User: What chemical problem does a nanobody face on this bacterial DUF3572 domain-containing protein?

The target sequence is: MDKEIAETRALEILTWLLSEDDLIQVFMGTTGASRDDIRSNALNHNFLISILDFVLMDDSWVLSCSKFIDTDPSQIKMIRLSLDGGEEVNWT

The starting nanobody is: AVQLQASGGGFVQPGGSLRLSCAASGFLRRILQVGWFRQAPGKEREFVSSIIIVVGITNYADSVKGRFTISRDNSKNTVYLQMNSLRAEDTATYYCAKILSVRNPGLADYWGQGTQVTVSS

Predicted structure:
């Protein structure tokens, strides 16, 4: 997936996360990020990767997110891998 | 598909102010980025301003920085362009459009009609 397309899709996922009142609080508590941090870092690919890694922790979040942005659930991981610095090291 | 409709143009004297509206036909929150563009007769369409809807991050062309302010109101599904200290060179047809890419705001979908802004003494 092209990095520019992945960035656009990741911002759509951030849109979803910010609309989820309970889940955004869990994200902020887990990462230490504030709403101001989110706003300041929204275009930073390392920050967007942290959003995707958070969503990928739970299959139900992946399913909800993928329905919101109208994509196949498998694409959530593809977006993460396509961002700058998102390429996995082969572990397992 | 969410459509965008520009309005609020008019005739104004130099130094005056005008606010343009860009109304979405659906939920503005589902649009990634909205931009304002303008085209004067005999010129290419040029970027004016943009806003990333979810986070409120704004961009401006150098020619309008400090004079124009883009904003959004999600409850009204509308994006605004407040134009202050207007000059004759701001005379153009103004369009709002969905910007397809965060990194390339010049790649916009120019659907719908524009609104005329005329700055003349």
């Amino acid at each position: 997936m092209d990095k520019e397309i992945a960035e656009t899709r990741a911002l759509e996922i951030l849109t979803w996360l910010l609309s989820e009142d309970d889940l955004i609080q869990v994200f902020m508590g887990t990462t230490g990020a504030s709403r101001d941090d989110i706003r300041s870092n929204a275009l930073n690919h390392n920050f967007l990767i942290s959003i995707l890694d958070f969503v990928l922790m739970d299959d139900s979040w992946v399913l909800s997110c993928s329905k919101f942005i109208d994509t196949d659930p498998s694409q959530i991981k593809m977006i993460r891998l396509s961002l700058d610095g998102g390429e996995e090291v082969n572990w397992t | 598909a969410v459509q965008l409709q520009a309005s609020g143009g008019g005739f104004v004297q130099p130094g005056g102010s005008l606010r343009l509206s860009c109304a979405a036909s659906g939920f503005l929150r589902r649009i990634l980025q909205v931009g304002w563009f303008r085209q004067a007769p005999g010129k290419e369409r040029e970027f004016v301003s943009s806003i990333i809807i979810v986070v409120g991050i704004t961009n401006y062309a150098d020619s309008v920085k400090g004079r124009f302010t883009i904003s959004r109101d999600n409850s009204k599904n509308t994006v605004y362009l407040q134009m202050n200290s207007l000059r004759a060179e701001d005379t153009a047809t103004y369009y709002c459009a969905k910007i397809l890419s965060v990194r390339n705001p010049g790649l916009a979908d120019y659907w719908g009609q524009g609104t005329q802004v005329t700055v003349s003494s």

Model: The site is largely helical, with leucines and a phenylalanine set among threonines, glutamates and an arginine. A binder has to cover the nonpolar surface while leaving the polar groups with water or a suitable partner. All structures and binding outcomes here are computed, not measured. Numbering runs sequentially along each chain, without an antibody scheme. Each replacement is made on the best design so far, called the template.

User: Predict the direction in which R103->Y, in the binder's CDR3, shifts affinity.

Model: Downward; predicted affinity drops, and the starting design stays the template. Tyrosine trades a flexible positive side chain for a neutral ring, which may suit an acidic surface less well. Neither design is placed reliably on the target, so no contact supports that guess.

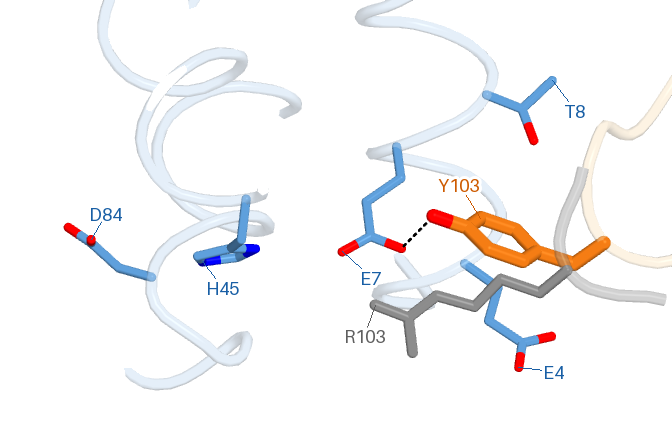
Binder replacement R103->Y, with the old side chain gray, the new one orange and target E4, E7, T8, H45 and D84 blue. Each close-up shows one of several predicted models, with close polar atoms joined by dashes; the text counts only contacts that most of the models share.

User: Tell me plainly whether R103->M helps or harms binding.

Model: It harms predicted binding, so R103 stays. Again there is no dependable pose to inspect. Methionine is long and flexible like arginine but uncharged, which hints that length alone is not enough.

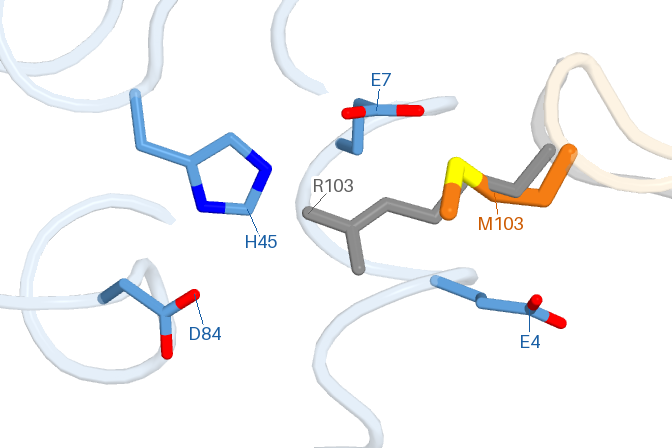
Binder replacement R103->M, with target E4, E7, H45 and D84.

User: True or false: relative to the template, L32->P in CDR1 would favor binding.

Model: False; it is predicted to disfavor binding, and L32 is kept. Proline restricts the backbone and removes an amide hydrogen, so it could distort the loop. With both poses uncertain, contacts cannot settle the cause.

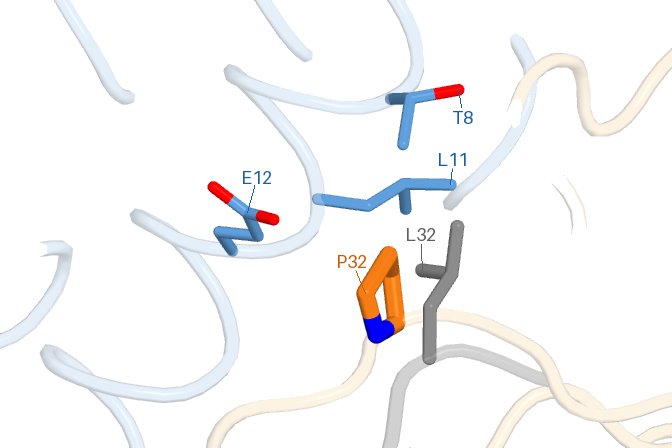
Binder replacement L32->P, with target T8, L11 and E12.

User: Before I put V54->A in CDR2 on the order sheet, does it hurt binding?

Model: No, it is predicted to help, and this design becomes the template. The valine version has no reliable placement, whereas this one settles with binder A54 against target T15. A small methyl group may let the loop approach the helix where branched valine would crowd it.

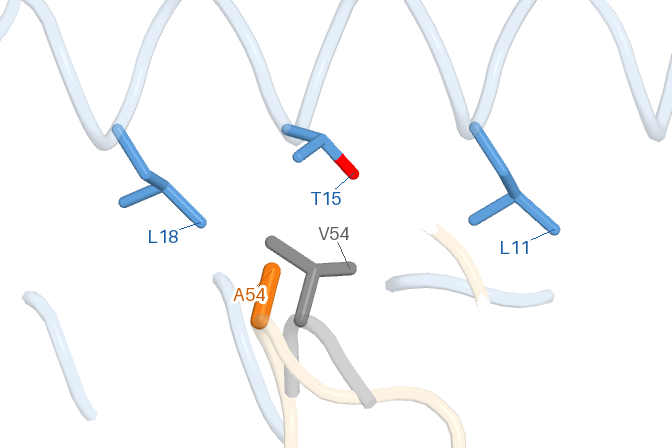
Binder replacement V54->A, with target L11, T15 and L18.

User: Identify the impact of R29->E, in CDR1, on binding strength.

Model: Computed binding strength increases, so E29 joins A54 in the template. Binder R29 forms a salt bridge with target D21, while E29 only grazes target T15. Elsewhere, the backbone of binder V55 gains a hydrogen bond to target R39. The charge reversal may let the nanobody seat differently, in a way that outweighs the lost salt bridge.

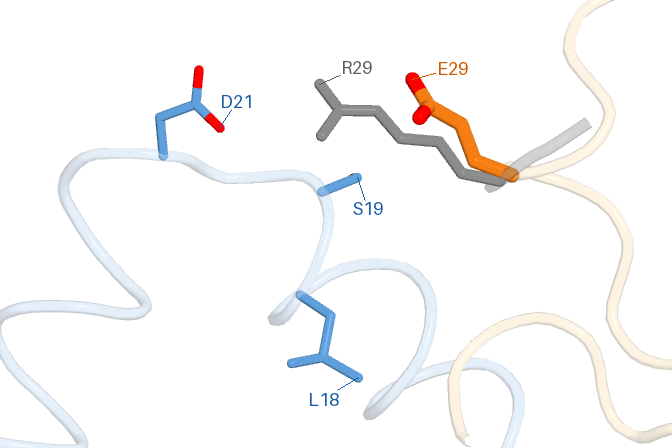
Binder replacement R29->E, with target L18, S19 and D21.

User: Rate D109->A in CDR3: helps, hurts, or neutral?

Model: It hurts in the prediction, and D109 remains. Neither residue keeps a stable contact with the target, so the interface does not explain this. The aspartate might support the loop's own shape.

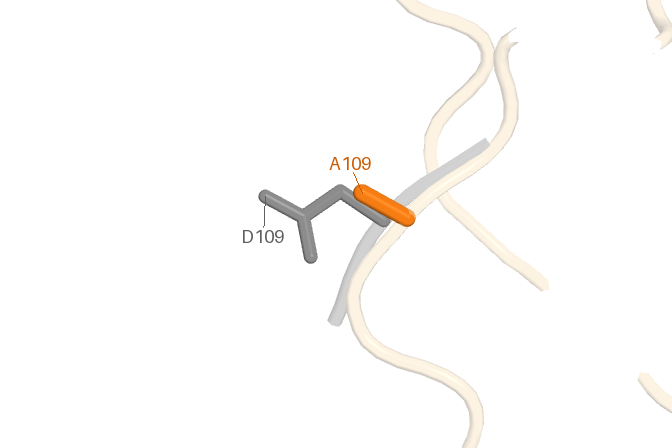
Binder replacement D109->A, with no target residue near enough to draw.

User: Which way does P105->L, also in CDR3, shift affinity?

Model: Upward; affinity is expected to rise, and L105 is carried forward with E29 and A54. Neither proline nor leucine here touches the target consistently, but binder V102 gains packing against target T8. Releasing proline's backbone constraint plausibly lets the nearby stretch of loop fit better.

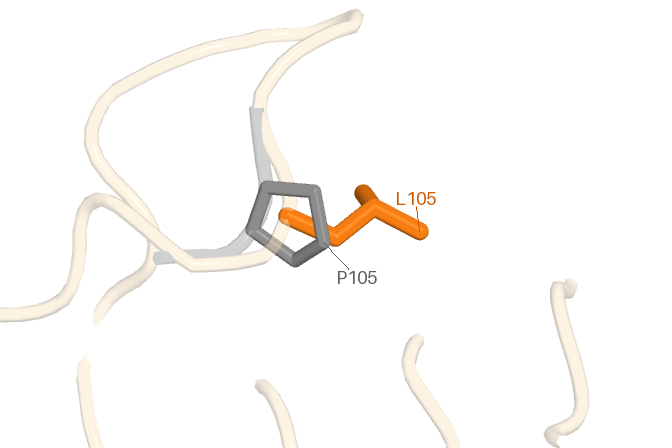
Binder replacement P105->L, with no target residue close enough to show.

User: Plainly, does I52->Y in CDR2 help or harm?

Model: It harms predicted binding greatly, so I52 stays. The isoleucine lightly brushes target L11 and L43, and with tyrosine the complex has no trustworthy pose. A light contact need not mean spare room: the larger ring and its hydroxyl may not fit beside those leucines.

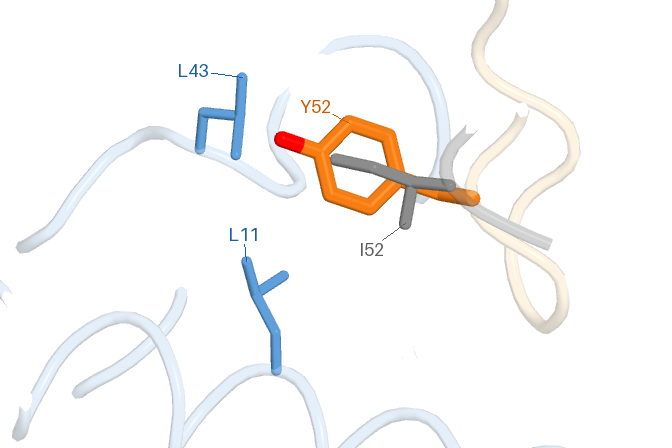
Binder replacement I52->Y, with target L11 and L43.

User: True or false: S101->D in CDR3 would favor binding over the template.

Model: False; it strongly disfavors modelled binding, and the template is unchanged. Serine and aspartate both just skim target T8, so contacts do not account for the drop. Added negative charge near a glutamate-rich helix is one possible cost.

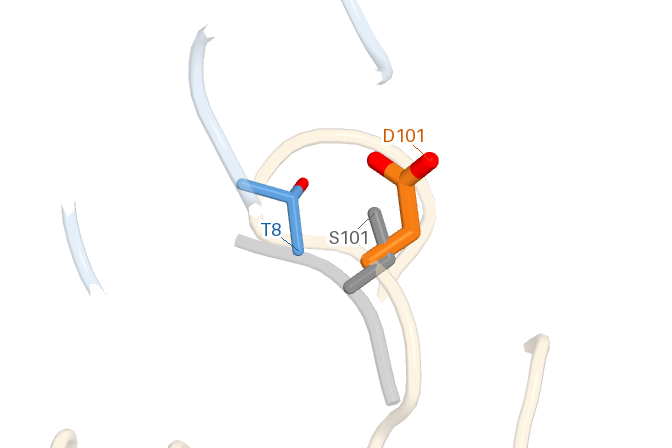
Binder replacement S101->D, with target T8.

User: Before I order V55->E in CDR2, does it hurt binding?

Model: Yes, predicted binding suffers badly, and V55 is retained. The valine rests against target R39 and A42, while the glutamate design cannot be placed with confidence. Pairing glutamate with arginine sounds attractive, but arginine also offers a hydrocarbon stretch, and this spot seems to call for nonpolar packing.

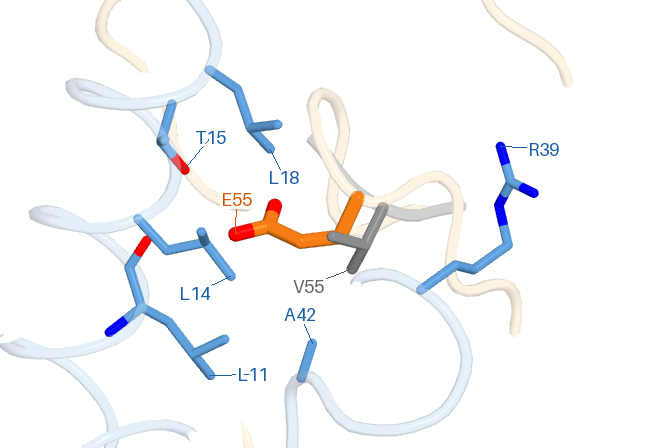
Binder replacement V55->E, with target L11, L14, T15, L18, R39 and A42.

User: What is the impact of R103->H, in CDR3, on binding strength?

Model: Predicted binding strength decreases, so arginine stays. In the current template, R103 lies against target E4 and E7 and makes a salt bridge with E7. Histidine keeps the E4 packing but offers E7 a hydrogen bond instead, and binder V102 loses its packing against E7. A shorter, mostly neutral side chain probably serves that glutamate less well.

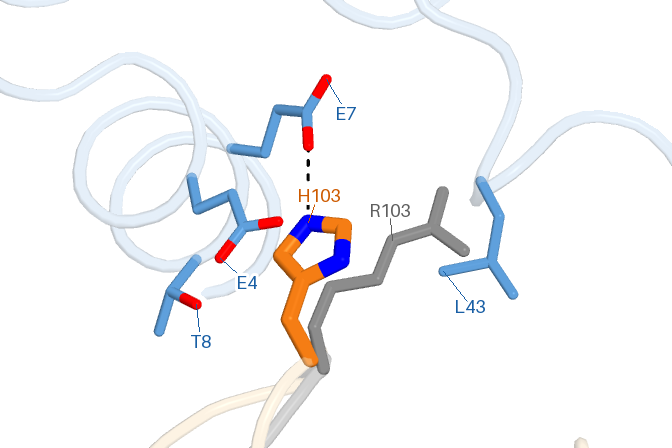
Binder replacement R103->H, with target E4, E7, T8 and L43.

User: Rate S101->G: helps, hurts, or neutral?

Model: It hurts, by a large predicted margin, and is not kept. Glycine grazes target T8 as serine does, but neighboring binder V102 no longer packs against target E7. Extra backbone freedom may loosen the loop. Since glycine is neutral, charge cannot be the whole story at this position.

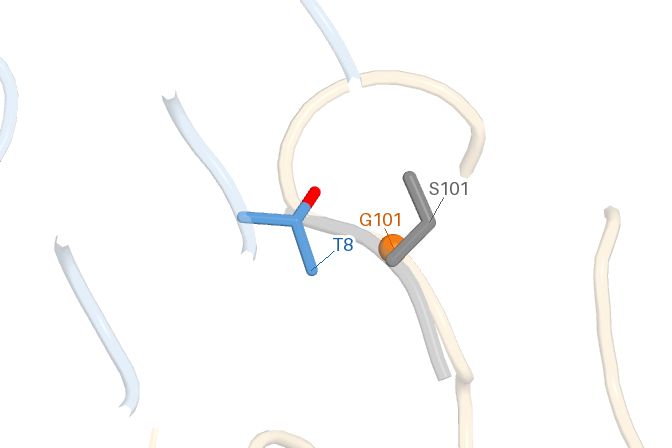
Binder replacement S101->G, with target T8.

User: Predict how L32->I in CDR1 shifts affinity.

Model: Sharply downward in the computation, so L32 stays. Leucine nestles against target L11 and E12, whereas the isoleucine design finds no reliable pose. The two are isomers, but isoleucine branches right beside the backbone. Together with the proline result, this suggests that leucine's shape matters beyond its hydrophobicity.

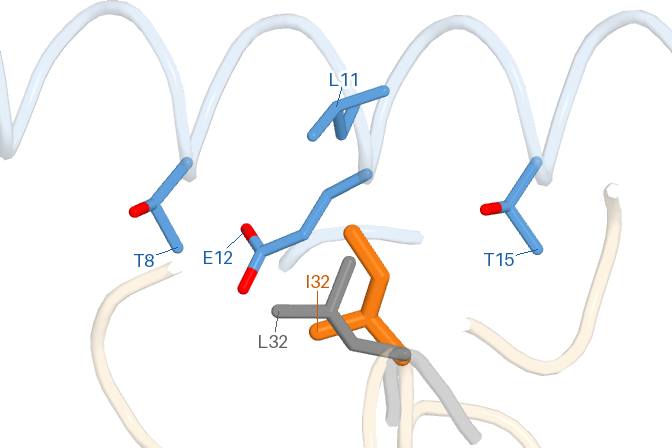
Binder replacement L32->I, with target T8, L11, E12 and T15.

User: Tell me whether V102->K in CDR3 helps or harms.

Model: It harms predicted binding severely, and V102 remains. The valine sits against target E7, T8 and L11, and its backbone hydrogen-bonds to T8. With lysine, the placement becomes uncertain. Despite the nearby glutamate, a long charged chain probably fits poorly in a snug spot beside a leucine.

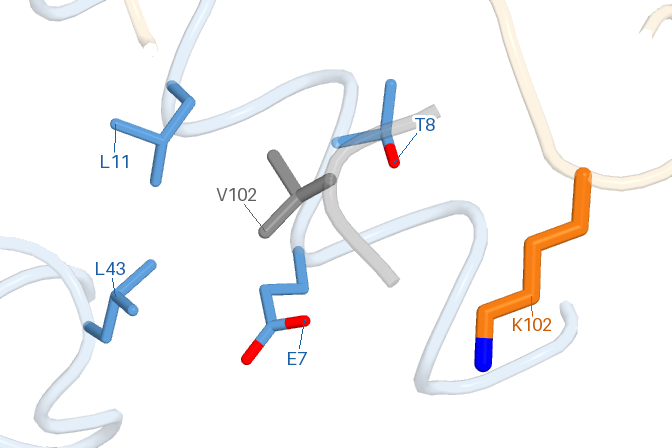
Binder replacement V102->K, laid onto the earlier design's pose, with target E7, T8, L11 and L43.

User: True or false: relative to the template, S101->T would favor binding.

Model: False; it is expected to disfavor binding, though less than aspartate or glycine, and serine stays. The faint touch on target T8 persists, but binder L32 loses its packing against target E12. Threonine's hydroxyl may preserve part of serine's role while its extra methyl nudges the surrounding loops.

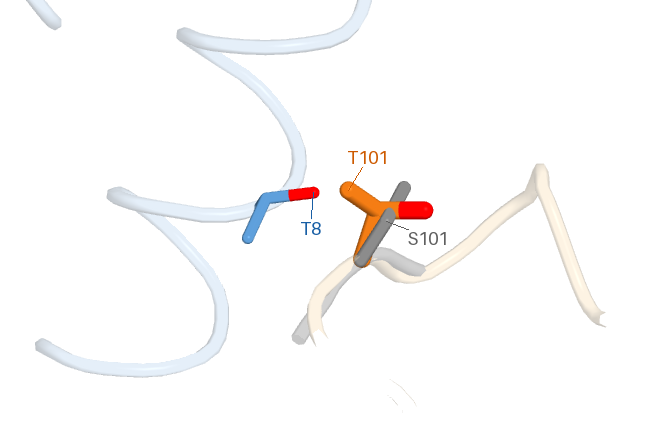
Binder replacement S101->T, with target T8.

User: Before R103->N goes on the order sheet, does it hurt binding?

Model: Yes, modelled binding suffers, and the template keeps R103. Asparagine still packs against target E4, but a hydrogen bond takes the place of arginine's packing and salt bridge with target E7. Tyrosine, methionine, histidine and asparagine all lack arginine's combination of reach and firm positive charge, a likely common cause.

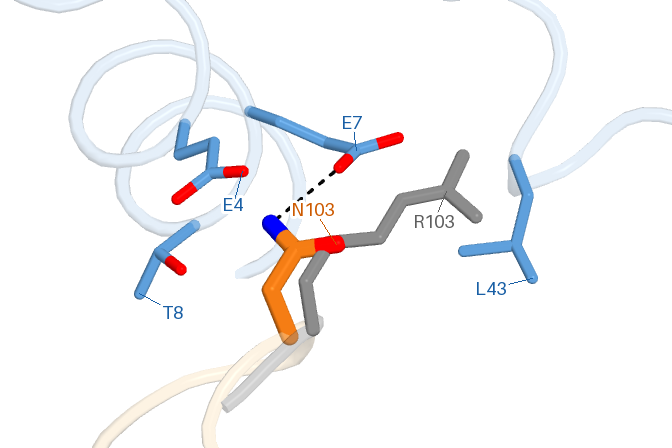
Binder replacement R103->N, with target E4, E7, T8 and L43.

User: Which design comes out best overall?

Model: The one carrying R29->E, V54->A and P105->L. It is predicted to bind far better than the start, with a confidently modelled interface.

Its sequence is: AVQLQASGGGFVQPGGSLRLSCAASGFLERILQVGWFRQAPGKEREFVSSIIIAVGITNYADSVKGRFTISRDNSKNTVYLQMNSLRAEDTATYYCAKILSVRNLGLADYWGQGTQVTVSS

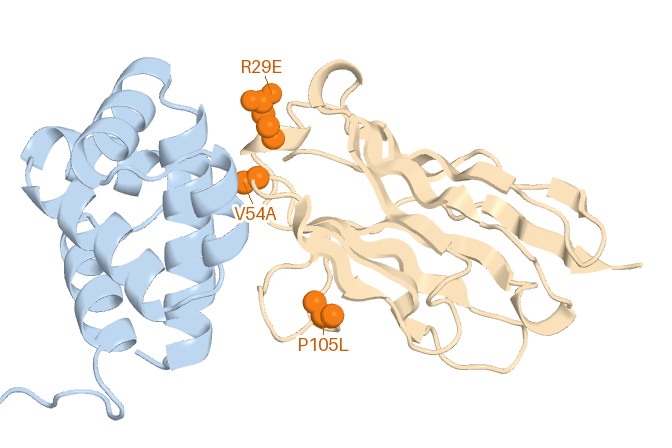
The whole final complex, with the target pale blue, the binder pale orange and the side chains that differ from the start as orange spheres.

User: What does this target want from a binder?

Model: The predictions favor closely fitted nonpolar side chains, with a long positive one reaching the glutamates. In CDR3, that means compact V102 against target E7, T8 and L11, with its backbone hydrogen bond to T8, and R103 lying along target E4 and pairing with E7. In CDR2, small A54 meets target T15, nonpolar V55 meets target R39 and A42, and I57 meets target L43. In CDR1, L32 fits against target L11 and E12, and R30 rests on target F68. Binder R30 and I57 are never varied, so their preferences remain open.

Binder positions with little or no contact matter too, probably through loop shape and seating. The predictions favor glutamate over arginine at 29, leucine over proline at 105, and keeping S101 and D109. They disfavor glutamate at 55, lysine at 102, a bulky tyrosine at 52, the larger valine at 54, proline or isoleucine at 32, and giving up the positive charge at 103.